# A nanobody against a DUF1659 domain-containing protein

The target is a DUF1659 domain-containing protein from Thermotogota.

Target sequence: MGLGSTVVNLSNAKRLQIVWDTGLVQDGEPIYYRQSIPVDSSITEQEAYDAAYNLASLTTYTISEIRLISTDSLGPID

Starting nanobody, numbered sequentially along the chain: QVQLVESGGGSVQAGGSLRLSCAASGSASRIRTYGWFRQAPGKEREGVAALNAVLGTTYYADSVKGRFTVSLDNAKNTVYLQMNSLKPEDTALYYCAAVSEVLDDWMNEEDYDYWGQGTQVTVSA

All structures and changes in binding described here are computed predictions, not measurements.

## CDR1 and the flanks of CDR3

The first candidate is R32I, in the binder's CDR1, where arginine hydrogen-bonds to the backbone of target Q26, E29 and P30. The complex is predicted to bind far less tightly than with the reference, the best design so far and here the starting nanobody. The model cannot place the mutant reliably, probably because isoleucine's side chain is short and donates no hydrogen bonds.

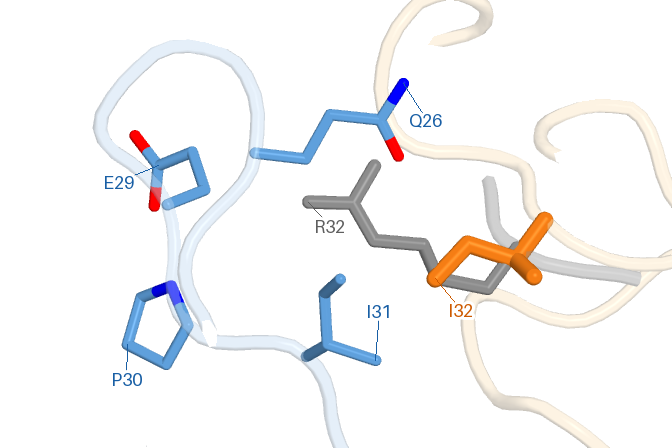
R32I beside target Q26, E29, P30 and I31, with the old side chain gray, the new one orange and target residues blue. Dashes in these pictures mark polar contacts in a single prediction; the discussion ignores those that don't recur across predictions.

Next is V99L+N108D in CDR3, where V99 grazes target R34 and N108 grazes target R15 and S36. Following these mutations, the target is expected to be bound worse than by the reference. L99 rests against R34, and both D108 and the binder's D111 gain salt bridges to R15. The added contacts do not explain the loss, but they show that more salt bridges need not improve a prediction.

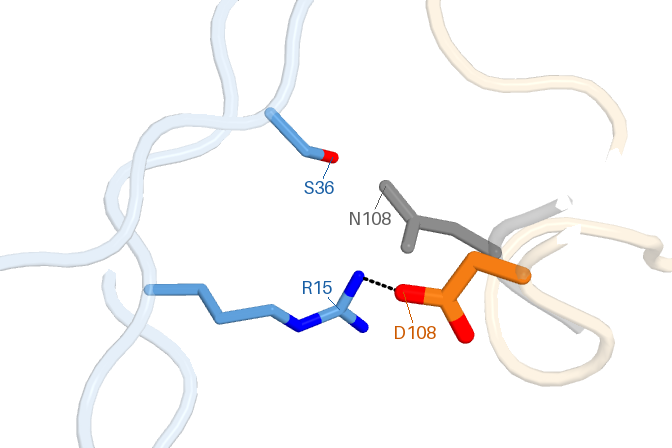
N108D with target R15 and S36.

R32E reverses the charge of the binder arginine that bonds to the target backbone at Q26, E29 and P30. With it present, the binder's modelled hold loosens greatly, and no dependable complex emerges. Glutamate cannot donate hydrogen bonds to backbone carbonyls either, and target E29 may repel it.

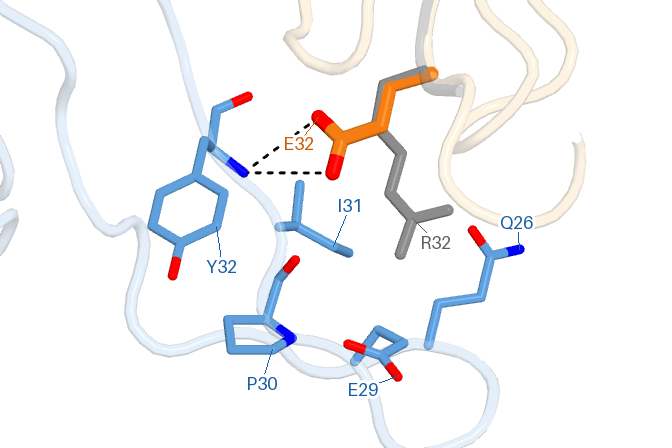
R32E with target Q26, E29, P30, I31 and Y32.

## The CDR3 strand and its neighbors

In D104E+D111K, binder D104 starts out against target Y33 and Q35, pairing backbones with R34 and bonding to the backbone of S36. Binder D111 hydrogen-bonds to Q17 and, through its backbone, to R34, which it also touches. The predicted complex is far weaker than the reference's, and its arrangement is uncertain. Glutamate may overreach S36, or lysine may be repelled by the target's arginines; the pair cannot separate these possibilities.

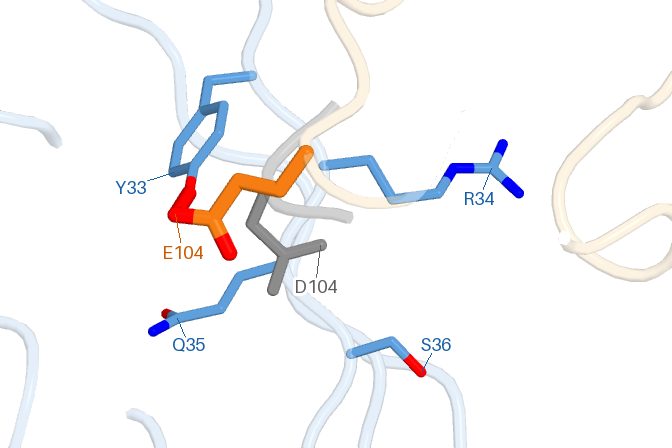
D104E with target Y33, R34, Q35 and S36.

E101V replaces a binder glutamate that lies against target V19, Y32, Y33 and R34 and forms a salt bridge with R34. The target is predicted to be bound about as well as by the reference, which stays unchanged. V101 touches only Y32 and R34, while binder D111 stops leaning on R34 and D113 loses its salt bridge there. Despite its many contacts, the glutamate appears dispensable, perhaps because shedding water from its charge costs what the bridge repays.

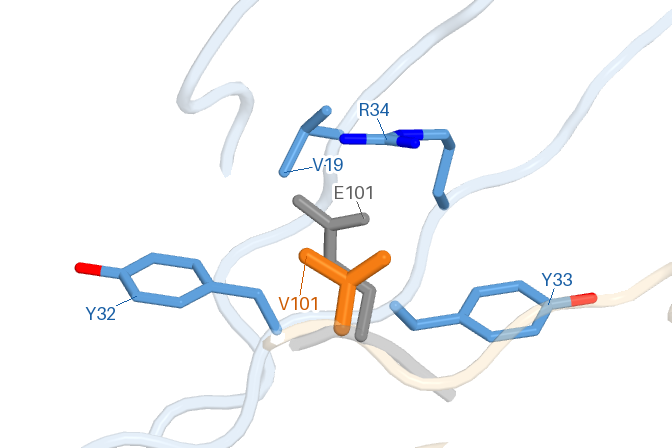
E101V with target V19, Y32, Y33 and R34.

V102S+D111N alters binder V102, which pairs its backbone with target Y32 and R34 and leans on Y33, and D111, the partner of Q17 and R34. The binder's grip is expected to loosen greatly, and the model finds no trustworthy placement. Serine can keep the backbone bonds but favors strands less and offers Y33 little nonpolar surface, although the asparagine could share the blame.

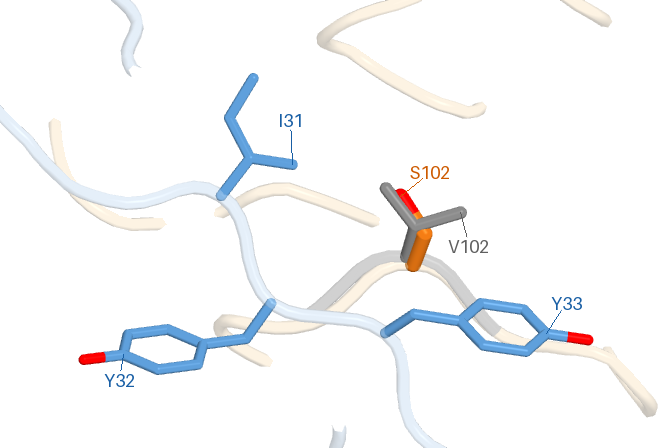
V102S with target I31, Y32 and Y33.

V99A shrinks the binder valine that just brushes target R34. This variant is predicted to bind less tightly than the reference. A99 makes no lasting target contact. So small a change in contacts hardly explains the result; valine may also support the loop's shape.

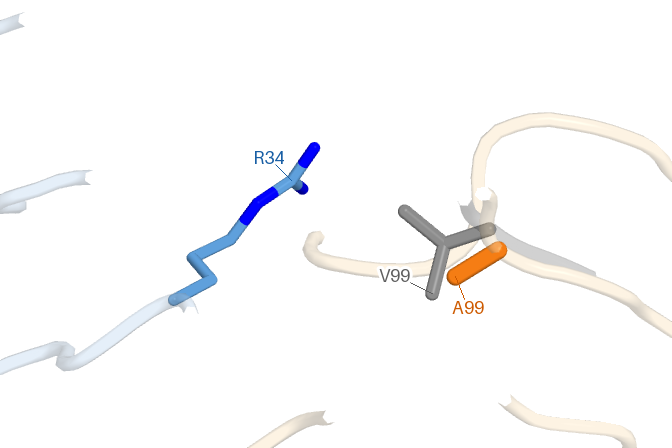
V99A with target R34.

V54L+V102P combines two loops. In the binder's CDR2, V54 touches target I31 and hydrogen-bonds through its backbone to Q26, while V102 pairs with Y32 and R34 and touches Y33. Following these mutations, the target is expected to be bound far worse than by the reference, in no well-defined orientation. Proline is the natural suspect, since it lacks the backbone NH used in strand pairing, but leucine's effect is not isolated.

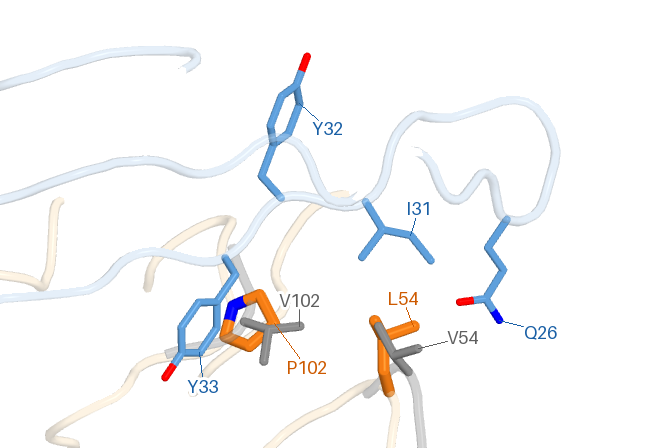
V54L+V102P with target Q26, I31, Y32 and Y33.

D104V+D113W replaces the binder aspartate that runs along target Y33 to S36 and the one that forms a salt bridge with R34. With both present, the computed hold weakens sharply, and the binding mode is unresolved. Valine's side chain cannot bond to the S36 backbone, and tryptophan trades charge pairing for bulk, so either could be responsible.

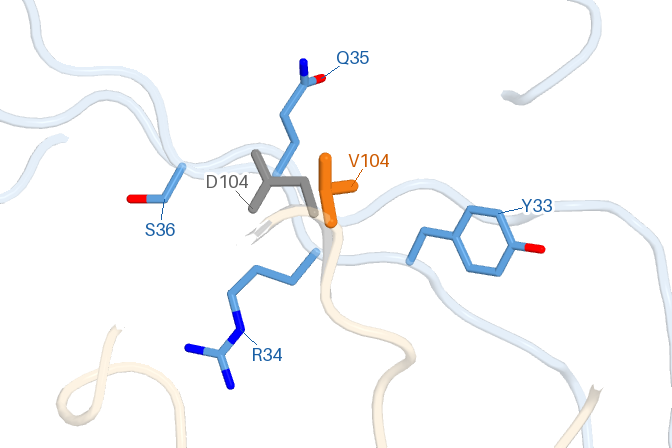
D104V with target Y33, R34, Q35 and S36.

E101W+D104Q changes binder E101, which contacts target V19 and Y32 to R34, together with D104, the partner of Y33 to S36. The modelled complex is much weaker than the reference's and has no reliable geometry. Tryptophan may crowd the site, or glutamine may be too long for S36. Every replacement of D104 fares badly, though always alongside another mutation.

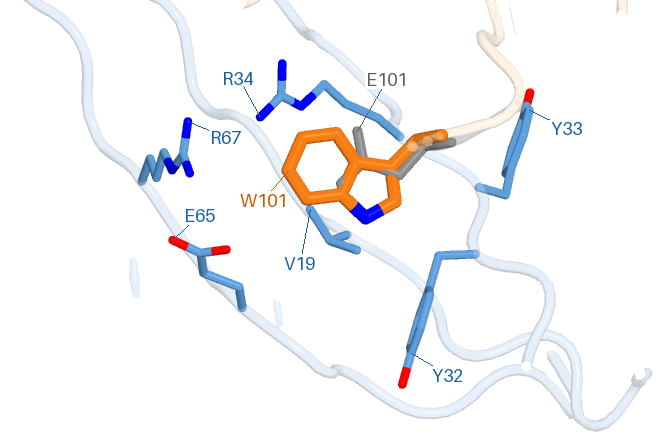
E101W with target V19, Y32, Y33, R34, E65 and R67.

V102P now appears alone, at the binder valine that touches target Y33 and pairs with Y32 and R34. The target is predicted to be bound far worse than by the reference, again without a credible placement. Proline therefore suffices to account for the V54L+V102P result, probably by disrupting the strand pairing.

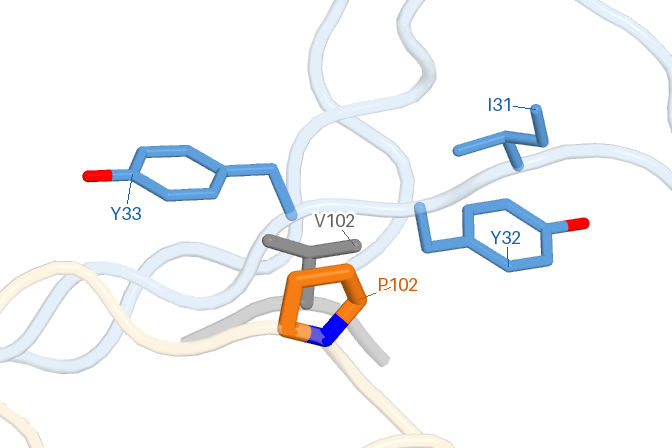
V102P with target I31, Y32 and Y33.

L103V shortens the binder leucine resting on target R34. The modelled hold stays about the same, and the reference is kept. V103 only skims Y33 and R34, and binder D111 loses its backbone bond to R34. The extra reach of leucine apparently contributes little.

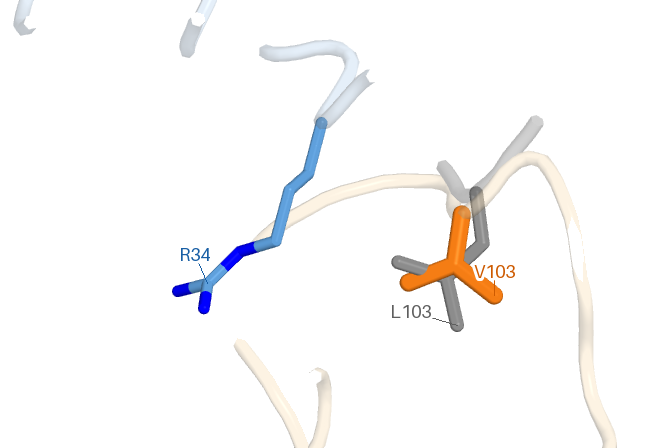
L103V with target R34.

## Around the target's R15, Q17 and R34

E101A+N108L removes the binder glutamate's salt bridge to target R34, trimming a side chain that also meets V19, Y32 and Y33, and replaces the asparagine grazing R15 and S36. The complex is predicted to bind more tightly, and this candidate becomes the reference. A101 touches just Y32, L108 remains peripheral, and binder D113 gains a salt bridge to target R67. That bridge or the cheaper burial of nonpolar side chains may help, but neither mutation can be credited alone.

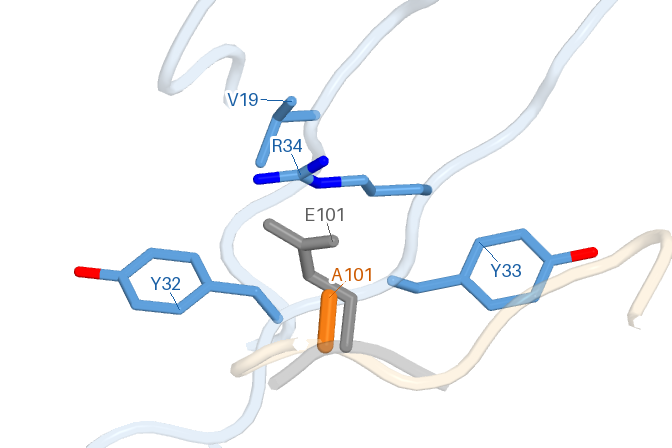
E101A with target V19, Y32, Y33 and R34.

On this background, D111S changes the binder aspartate that hydrogen-bonds to target Q17 and, by its backbone, to R34. The target is expected to be bound better than by the reference, so the mutation is carried forward. Serine keeps both bonds, leaving the gain unexplained by contacts. Possibly a small neutral hydroxyl does the same job while giving up its water more easily.

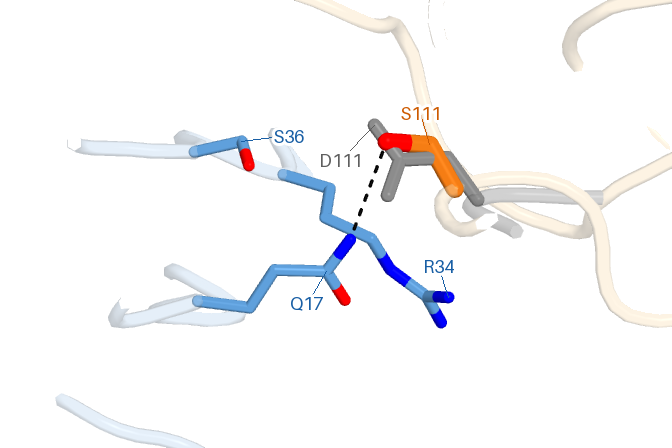
D111S with target Q17, R34 and S36.

## CDR1, CDR2 and the edges of the strand

R32M+V54Q replaces the binder arginine bonded to the backbone of target Q26, E29 and P30, and the valine lying against I31. The binder's predicted hold loosens greatly relative to the reference. M32 settles against I31, and Q54 touches and hydrogen-bonds to Q26. These contacts seem a poor exchange for arginine's backbone bonds, which fits R32I and R32E, though Q54 may also contribute.

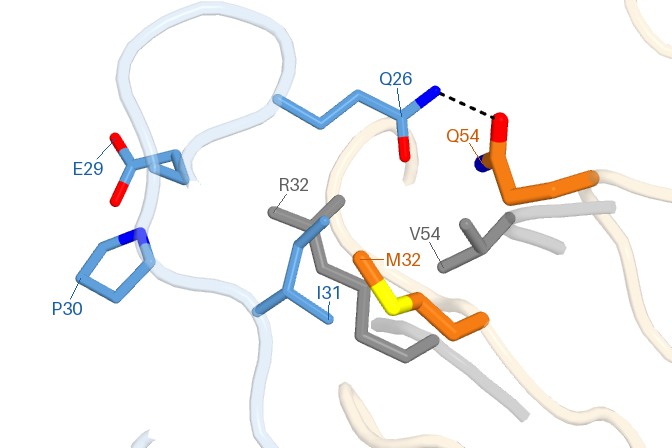
R32M+V54Q with target Q26, E29, P30 and I31.

V99D+E110L changes binder V99, which grazes target R34, and E110, which in the reference forms a salt bridge with R15 and touches I69. This complex is predicted to bind more tightly and becomes the reference. D99 forms a salt bridge with R34, L110 keeps the I69 contact and bonds through its backbone to Q17, and binder A101 now also meets Y33 and R34. Aspartate offers R34 a charge that leucine and alanine could not, and leucine plausibly suits nonpolar I69, but their shares are unknown.

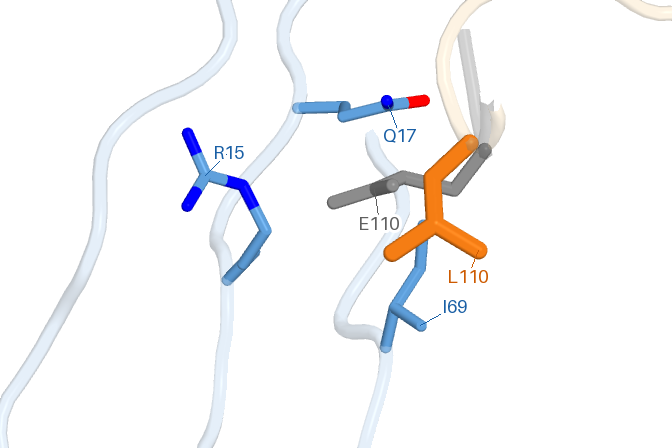
E110L with target R15, Q17 and I69.

## The interface as a whole

The best design carries V99D+E101A+N108L+E110L+D111S. It is predicted to bind far better than the starting nanobody, with a confidently modelled interface.

Final sequence: QVQLVESGGGSVQAGGSLRLSCAASGSASRIRTYGWFRQAPGKEREGVAALNAVLGTTYYADSVKGRFTVSLDNAKNTVYLQMNSLKPEDTALYYCAADSAVLDDWMLELSYDYWGQGTQVTVSA

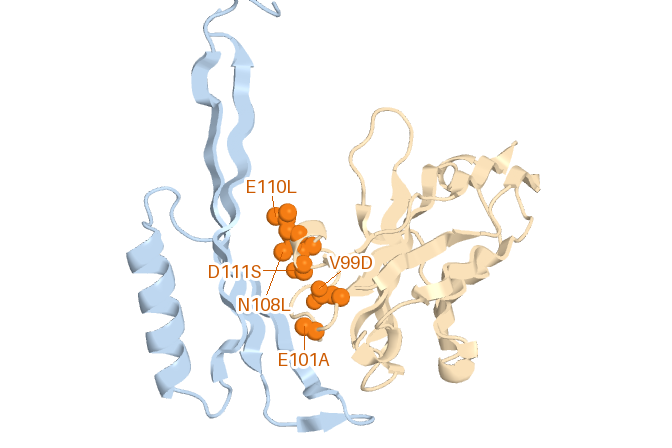
The final complex, with the target pale blue, the binder pale orange and side chains that differ from the start as orange spheres.

The predictions favor a CDR3 that pairs as a strand with target Y32 to R34. That means keeping valine at binder position 102 and, on less direct evidence, aspartate at 104 for the S36 backbone. Leucine and valine serve about equally at 103. Binder R32 should stay to bond with the backbone of target Q26, E29 and P30. The best design also retains R30, bridging to E29, and V54, against I31, though neither is tested alone.

Around the strand, the predictions favor selectively placed charge: aspartate at binder 99 facing target R34, and at 113 facing R34 and R67. They favor small, neutral serine at 111 and, as parts of paired mutations, alanine at 101, leucine at 108 against R15 and leucine at 110 against I69.

They argue against proline at binder 102, replacing R32, and alanine at 99, and they counsel caution with tryptophan at 101 or 113 and lysine at 111. Although the target presents several arginines, surrounding them with acids is not consistently rewarded.